Improving the predicted interface of a nanobody against an EcoRII-type domain

The target is a bacterial protein containing a type II restriction endonuclease EcoRII C-terminal domain, and the sequence used may be only one domain of it: MEVDNWVKTKDGWLIGISCKRTLRERWKQVSSADSTNLSKFKIKYIYHIITYDEDLSDDKLTLLGGQRHIFFLPDNSRRLEYARNHVGLKDYVKPISELIILLKTEVK

The starting binder is a 122-residue nanobody: QVQLVESGGGSVQPGESLRLSCQASGRTSDIFSMAWYRQAPGKQRELVARIYLSGSTYYGDSAWGRFTISRDNTRNTVYLQMTSLNVEDTAVYYCNGERVVPGRPLGTENYWGRGTQVTVSS

Modelled complex:
């Protein structure tokens, strides 16, 4: 699991922030960070900032989303618009514009 | 908490232009997205245009090339400039706003205006 930054939330848990262009061949490494392992280290979420087109399938996003991984995609991407209208993805795939607000809420 | 008030609707002829306005008030600080949707009689509500906190925009198929969404942050107001209107654009146009809801699961609150009627007829 490759995390670029850690943020401590007000409840004492950590949020890991990973910034990548894509999640292609790395999804298996990411998928090993399941919710049980995250909880062992008091990790609340892993936030993935994806700066280029997301190429993971819906099933892989749903699997990781169920393990407390959240994906932030470019605001104007077609993939984001699809995901925000998909009942299985909307809770796990979010616009990058939301990120700063989420971090303020969780940290302070 | 958040009130959204649309204005600028009315009746026009094909080929004419209209500018819709949506003014937000109340707890607006956590809004990350504002949008225009429309609903014609007997049809589902559809996205027309969205503008994010970053200024980035996304346009639905119905708006392609003819409509422009913009924002005036000093007035908490979002605009939809509509040009080259045709009969198929007849609908009630709704303003939408999205706010962050922290929690488990993470969520979004949606706010809707009452709508403004746009009618295009010859």
């Amino acid at each position: 699991m490759e995390v670029d930054n850690w943020v401590k939330t007000k409840d004492g848990w950590l949020i890991g922030i990973s910034c990548k262009r894509t999640l292609r061949e790395r999804w298996k490494q990411v998928s090993s960070a399941d919710s049980t392992n995250l909880s062992k280290f008091k990790i609340k979420y892993i936030y993935h900032i994806i700066t280029y087109d997301e190429d993971l399938s819906d099933d892989k996003l749903t699997l990781l989303g169920g393990q407390r991984h959240i994906f932030f995609l470019p605001d104007n991407s077609r993939r984001l618009e699809y995901a925000r209208n998909h009942v299985g993805l909307k809770d796990y795939v979010k616009p990058i514009s939301e990120l700063i607000i989420l971090l303020k809420t969780e940290v302070k | 908490q958040v009130q959204l008030v649309e204005s600028g609707g009315g009746s026009v002829q094909p080929g004419e232009s209209l500018r819709l306005s949506c003014q937000a008030s109340g707890r607006t600080s956590d809004i990350f997205s504002m949008a225009w949707y429309r609903q014609a009689p007997g049809k589902q509500r559809e996205l027309v245009a969205r503008i994010y906190l970053s200024g980035s925009t996304y346009y639905g198929d119905s708006a392609w090339g003819r409509f422009t969404i913009s924002r005036d942050n000093t007035r908490n107001t979002v605009y939809l400039q509509m040009t080259s209107l045709n009969v198929e654009d007849t609908a009630v146009y709704y303003c939408n706003g999205e706010r962050v809801v922290p929690g488990r699961p993470l969520g979004t609150e949606n706010y809707w205006g009452r709508g403004t009627q746009v009618t295009v007829s010859s």

Numbering is sequential along each chain, not by an antibody scheme, and residues belong to the nanobody unless marked as the target's. The site includes a target helix bearing Ser97, Glu98, Ile101, Leu102 and Thr105, which all three CDR loops touch. CDR2 also reaches target Asp75 and Arg84, while CDR3 covers target strand residues Tyr45, Ile70 and Lys94. All structures and outcomes are computed rather than measured, with each effect judged by comparing the scores of predicted interfaces. Each mutant is made from, and compared with, the working design, the best so far.

1. The first mutant changes Arg50 to Ala, Ser54 to Asp and Glu98 to Val. Arg50 lies against target Arg84 despite their like charges, Glu98 forms a salt bridge with that same arginine, and Ser54 hydrogen-bonds to target Asp75 and Ser97. The calculation strongly disfavors the mutant and finds no reliable pose. Losing the salt bridge and placing a carboxylate beside target Asp75 are both plausible causes.

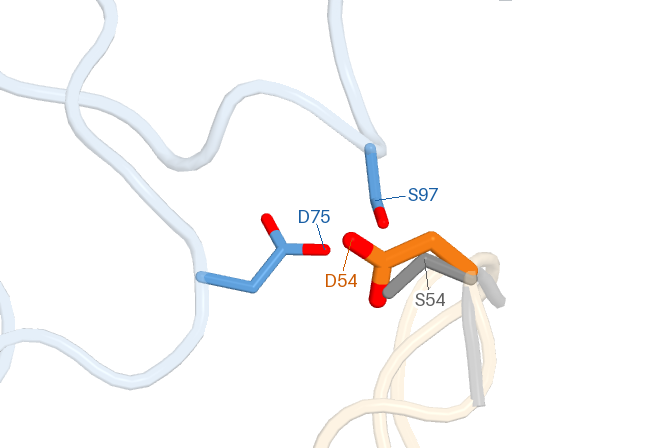
Ser54 to Asp is laid onto the earlier pose near target Asp75 and Ser97, with the old side chain gray, the new one orange and target residues blue. These views use one predicted model apiece and draw its polar contacts as dashes; some don't hold up in repeat predictions, and the text doesn't count them.

2. The substitutions are Arg50 to Phe, Thr57 to Ser and Leu106 to Phe. Arg50 meets target Arg84, Thr57 grazes target Asn76, and Leu106 rests on target Tyr45, Ile70, Lys94 and Leu102. This mutant is far inferior by the score. Its placement is uncertain, but a rigid ring may fit poorly at position 50 or 106.

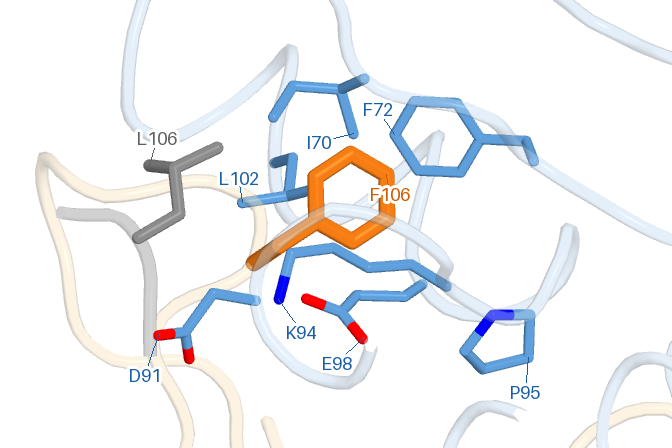
Leu106 to Phe is laid onto the earlier pose near target Ile70, Lys94 and Leu102.

3. Tyr52 to Lys is paired with Leu106 to Thr. Tyr52 lies across target Asp75, Pro95 and Ser97, and Leu106 covers the target's strands. The pair is predicted to impair binding severely, and no dependable complex emerges. Both substitutions give up packing surface, which may explain the loss.

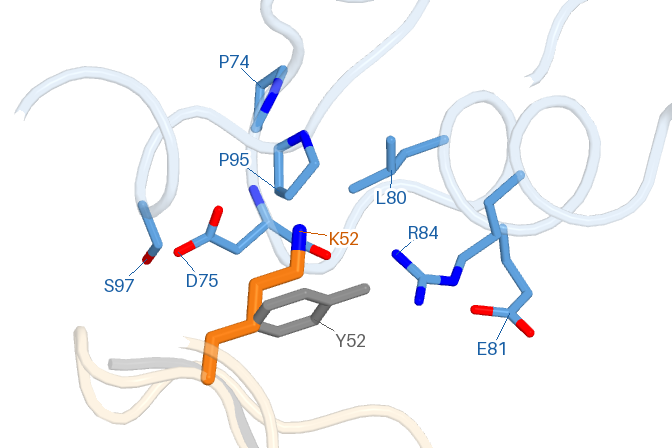
Tyr52 to Lys is overlaid on the earlier pose near target Asp75, Pro95 and Ser97.

4. This mutant changes Ser29 to Asp, Tyr58 to Gly and Leu106 to Arg. Ser29 has no consistent partner, Tyr58 contacts target Arg78 and Glu81, and Leu106 sits on the patch around target Ile70. The combination is computed to be favorable and becomes the working design. Arg106 hydrogen-bonds to the backbone of target Gly65 and leans on target Tyr92, Asp29 brushes target Ile101, and Gly58 makes no regular contact. Pro105 gains target Tyr45 and Tyr47, and Phe32 gains target Ser97, while Ser54 loses its side-chain bond to target Ser97 and Val100 leaves target Glu98. Arginine's reach may let CDR3 settle differently, although its contribution is not isolated.

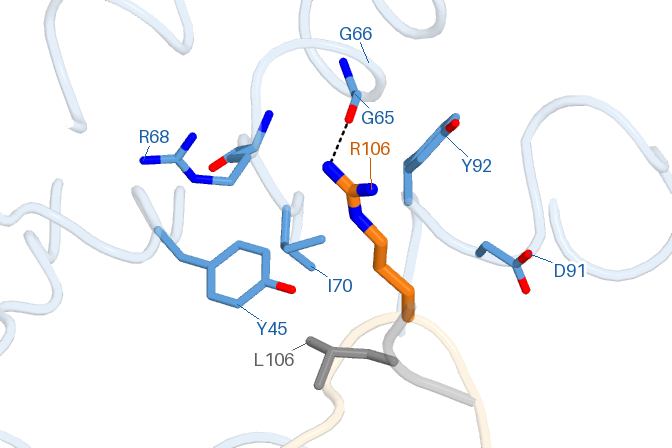
Leu106 to Arg is shown with target Tyr45, Gly65, Ile70 and Tyr92.

5. Pro102 to Tyr and Pro105 to Tyr both fall in CDR3. Pro102 touches target Thr105, while Pro105 nestles against target Tyr45, Tyr47 and Ile70 and makes a backbone hydrogen bond to target Lys94. By the score, the mutant is markedly inferior, and its pose is unreliable. The compact proline rings may both shape the loop and fit where tyrosine cannot.

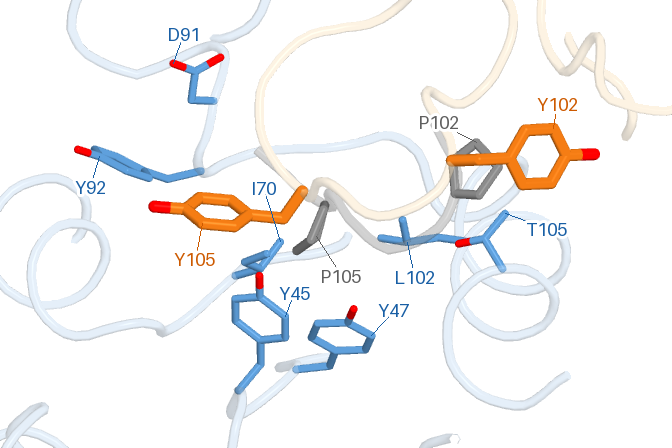
Pro102 to Tyr and Pro105 to Tyr appear with target Tyr45, Tyr47, Ile70 and Thr105.

6. Next come Arg50 to Lys, Val101 to Asp and Thr108 to Gly. Arg50 adjoins target Arg84, Val101 skims target Leu102, and Thr108 lightly touches target Lys94 and Glu98. The set is computed to be highly unfavorable, with no clear placement. Lysine may not reproduce the packing of arginine's flat guanidinium group, aspartate may suit a nonpolar neighbor poorly, or glycine may loosen CDR3.

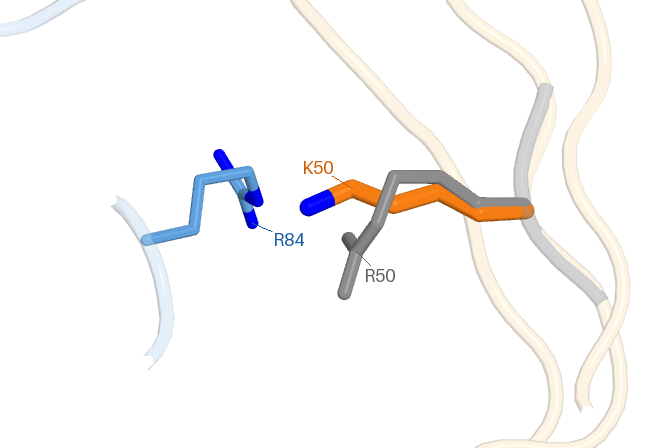
Arg50 to Lys is superimposed on the earlier pose beside target Arg84.

7. Asp30 to Gly accompanies Thr108 to Val. Asp30 presses on target Ile101, and Thr108 lies at the fringe of target Lys94 and Glu98. The calculation favors this mutant, so both substitutions are carried forward. Gly30 only grazes target Ile101, Val108 keeps the same faint contacts, and Gly103 gains a backbone hydrogen bond to target Thr105. That bond may help, as may removing a charge from a hydrophobic surface.

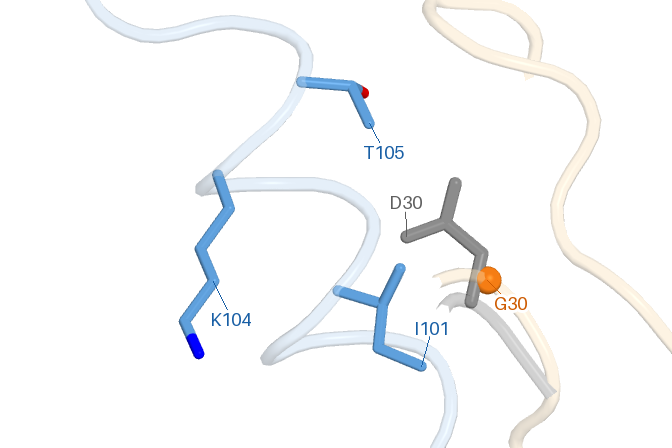
Asp30 to Gly is shown with target Ile101, Lys104 and Thr105.

8. The substitutions are Ser54 to Phe and Arg106 to Phe. The old side chains hydrogen-bond to target Asp75 and the backbone of target Gly65, respectively. Binding is predicted to be greatly impaired, and the pose is uncertain. A phenyl ring can make neither bond, which probably contributes.

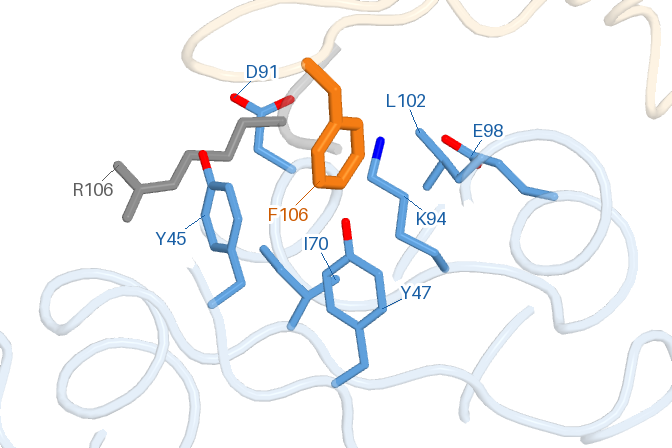
Arg106 to Phe is laid onto the earlier pose near target Tyr45, Tyr47, Ile70 and Lys94.

9. Phe32 to Gln is combined with Ser54 to Ile. Phe32 covers target Pro95, Ser97 and Glu98, and Ser54 bonds to target Asp75. The mutant is heavily disfavored by the calculation and cannot be placed reliably. It likely sacrifices both aromatic packing and a well-placed hydroxyl.

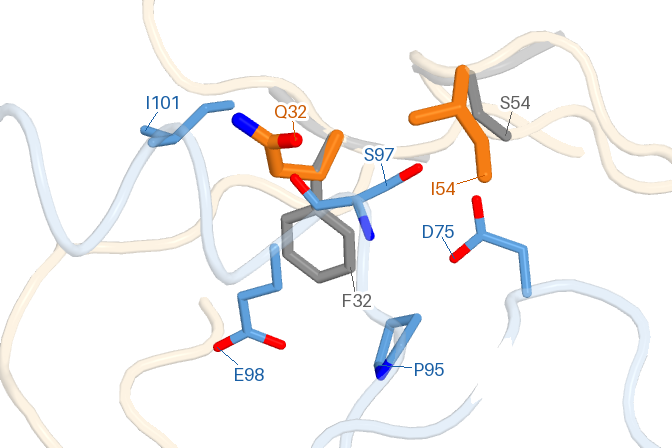
Phe32 to Gln and Ser54 to Ile are overlaid on the earlier pose near target Asp75, Pro95, Ser97 and Glu98.

10. This mutant carries Thr28 to Ile, Ser33 to Ala and Arg104 to His. Thr28 and Ser33 lack consistent target contacts, and Arg104 just reaches target Leu102 and Glu106. It is far inferior by the score and has no trustworthy pose. The contacts do not explain this result.

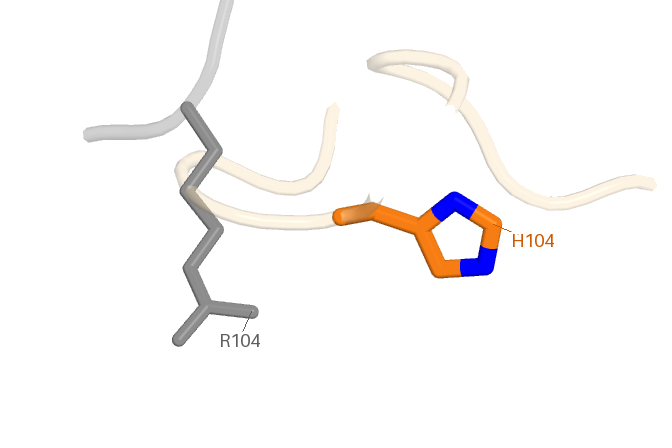
Arg104 to His is laid onto the earlier pose, with no target residue close enough to draw.

11. Ile31 to Arg joins Arg104 to Leu. Ile31 brushes target Ile101, and Arg104 skims target Leu102 and Glu106. The pair is computed to be very unfavorable, leaving the complex ill defined. A charge near target Ile101 may be costly, or Arg104 may matter more than its contacts suggest.

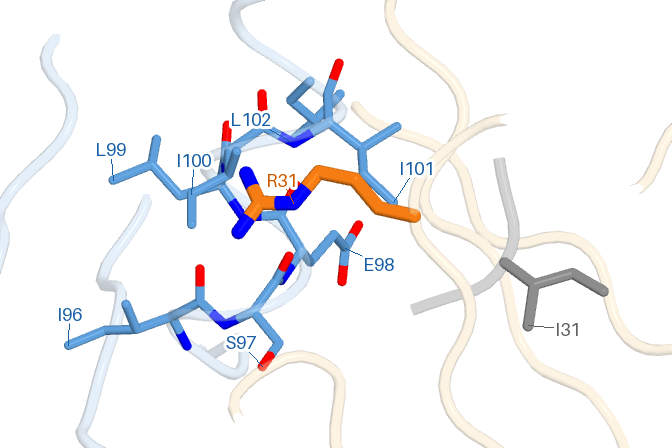
Ile31 to Arg is superimposed on the earlier pose beside target Ile96 through Leu102.

12. Leu53 to Gln comes with Gly107 to Tyr. Leu53 rests on target Ile101, and Gly107 lightly touches target Lys94 and Glu98. These substitutions are predicted to impair binding sharply, and no convincing pose remains. Glutamine may weaken a hydrophobic contact, and tyrosine's ring may crowd CDR3.

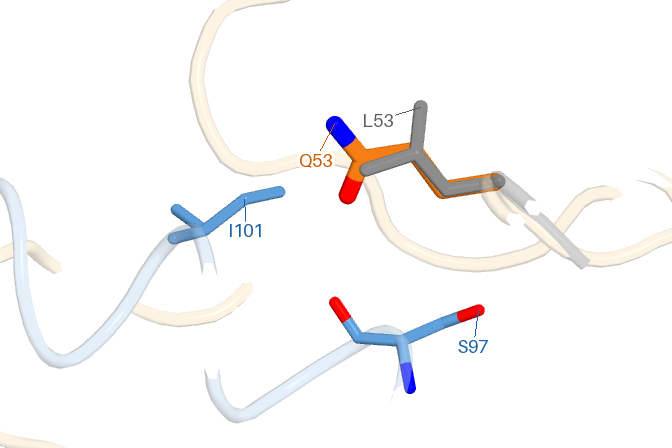
Leu53 to Gln is overlaid on the earlier pose near target Ser97 and Ile101.

13. The changes are Ser56 to Ala, Arg104 to His and Gly107 to Glu. Each old residue makes only glancing contact: Ser56 with target Asp75, Arg104 with target Leu102 and Glu106, and Gly107 with target Lys94 and Glu98. The calculation strongly disfavors the mutant and leaves its position unresolved. Contacts offer little explanation, although mutants 10 and 11 also lack Arg104.

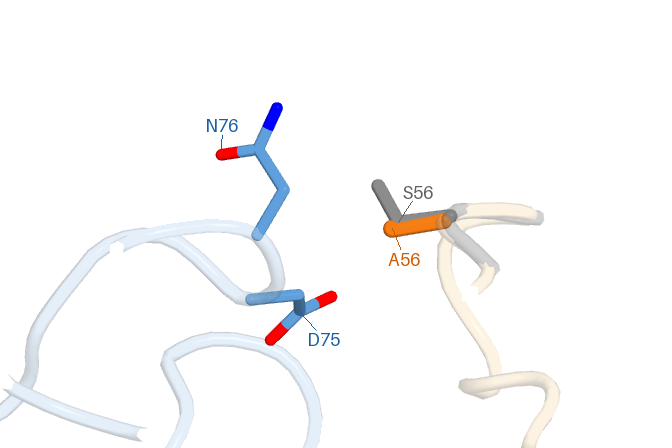
Ser56 to Ala is laid onto the earlier pose near target Asp75 and Asn76.

14. Leu53 to Tyr and Ser54 to Phe alter neighbors in CDR2. Leu53 contacts target Ile101, while Ser54 bonds to target Asp75 and, by a backbone hydrogen bond, to target Ser97. The result is greatly inferior by the score, with no reliable pose. Two large rings may overfill this space, and the serine hydroxyl is lost.

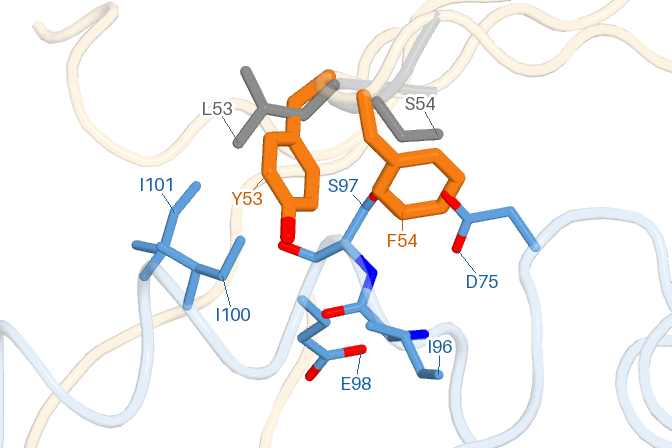
Leu53 to Tyr and Ser54 to Phe are overlaid on the earlier pose near target Asp75, Ser97 and Ile101.

15. Asp29 to Leu is paired with Tyr52 to Asn. Asp29 grazes target Ile101, whereas Tyr52 spans target Asp75, Pro95 and Ser97. A large impairment of binding is predicted, and the placement is doubtful. As in mutant 3, loss of the tyrosine ring is a likely cause.

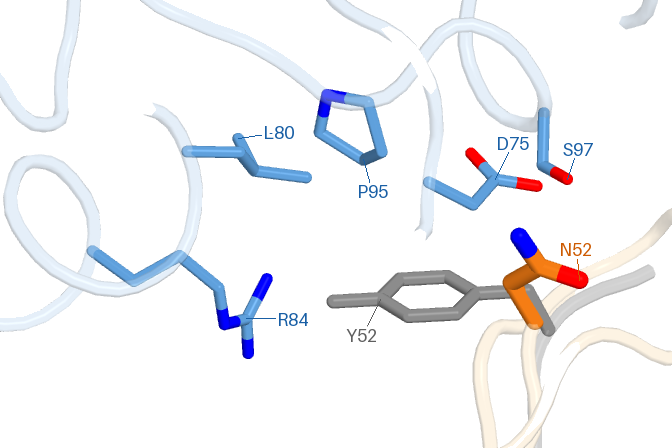
Tyr52 to Asn is superimposed on the earlier pose near target Asp75, Pro95 and Ser97.

16. This mutant changes Ile31 to Gly, Ser56 to Arg and Arg106 to Lys. Ile31 and Ser56 skim target Ile101 and Asp75, respectively, and Arg106 engages target Gly65 and Tyr92. The combination is computed to be strongly unfavorable and gives no dependable complex. Positive charge alone may not suffice at position 106, but either other substitution could be responsible.

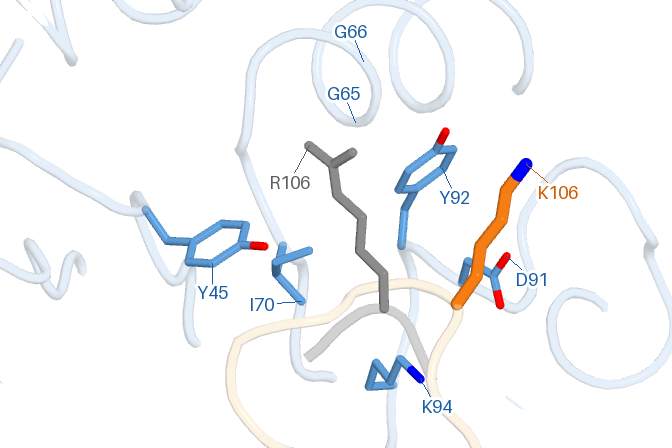
Arg106 to Lys is laid onto the earlier pose near target Gly65, Asp91 and Tyr92.

17. Gly30 to Leu accompanies Gly107 to Glu. Gly30 brushes target Ile101, and Gly107 brushes target Lys94 and Glu98. The mutant is superior by the score and becomes the working design. Leu30 lies against target Ile101 and Thr105, while Glu107 keeps only the faint contacts of glycine. Pro105 gains target Leu102, and Gly103 loses its bond to target Thr105. Added nonpolar packing probably helps, though neither substitution is tested alone. Because Glu107 is tolerated here, suspicion in mutant 13 shifts toward the other two changes.

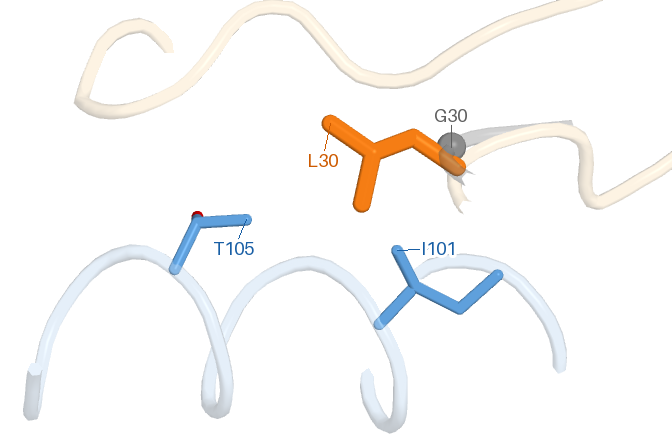
Gly30 to Leu is shown with target Ile101 and Thr105.

Mutant 17 is the best design overall, far superior to the start by the score and with a confidently predicted interface. It carries Ser29 to Asp, Asp30 to Leu, Tyr58 to Gly, Leu106 to Arg, Gly107 to Glu and Thr108 to Val.

Its sequence is: QVQLVESGGGSVQPGESLRLSCQASGRTDLIFSMAWYRQAPGKQRELVARIYLSGSTGYGDSAWGRFTISRDNTRNTVYLQMTSLNVEDTAVYYCNGERVVPGRPREVENYWGRGTQVTVSS

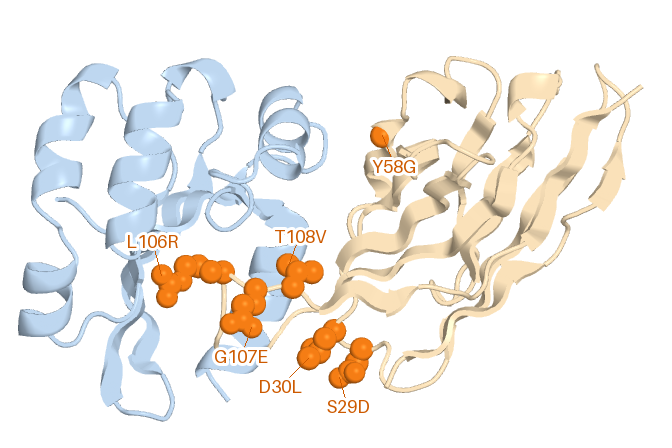
The final complex is shown with the target pale blue, the binder pale orange and side chains that differ from the start as orange spheres.

Because substitutions always come in groups, the preference at each position is an inference. The predictions favor nonpolar side chains at positions 30, 53, 100 and 102, covering the helix face of target Ile101, Leu102 and Thr105. They favor aromatic rings at 32 and 52 around target Pro95, and a compact proline at 105 against target Tyr45, Tyr47 and Ile70. The preferred polar anchors are Ser54 for target Asp75, Glu98 alongside Arg50 for target Arg84, and Arg106 for target Gly65 and Tyr92. Tyr58 appears dispensable. The calculation argues against bulky or acidic residues at 54, phenylalanine at 106, exchanging the rings at 32 and 52 for polar side chains, and replacing the CDR3 prolines together. It also disfavors every mutant that replaces Ile31, Arg50, Ser56 or Arg104, so a faint contact or a nearby like charge does not mark a residue as safe to change.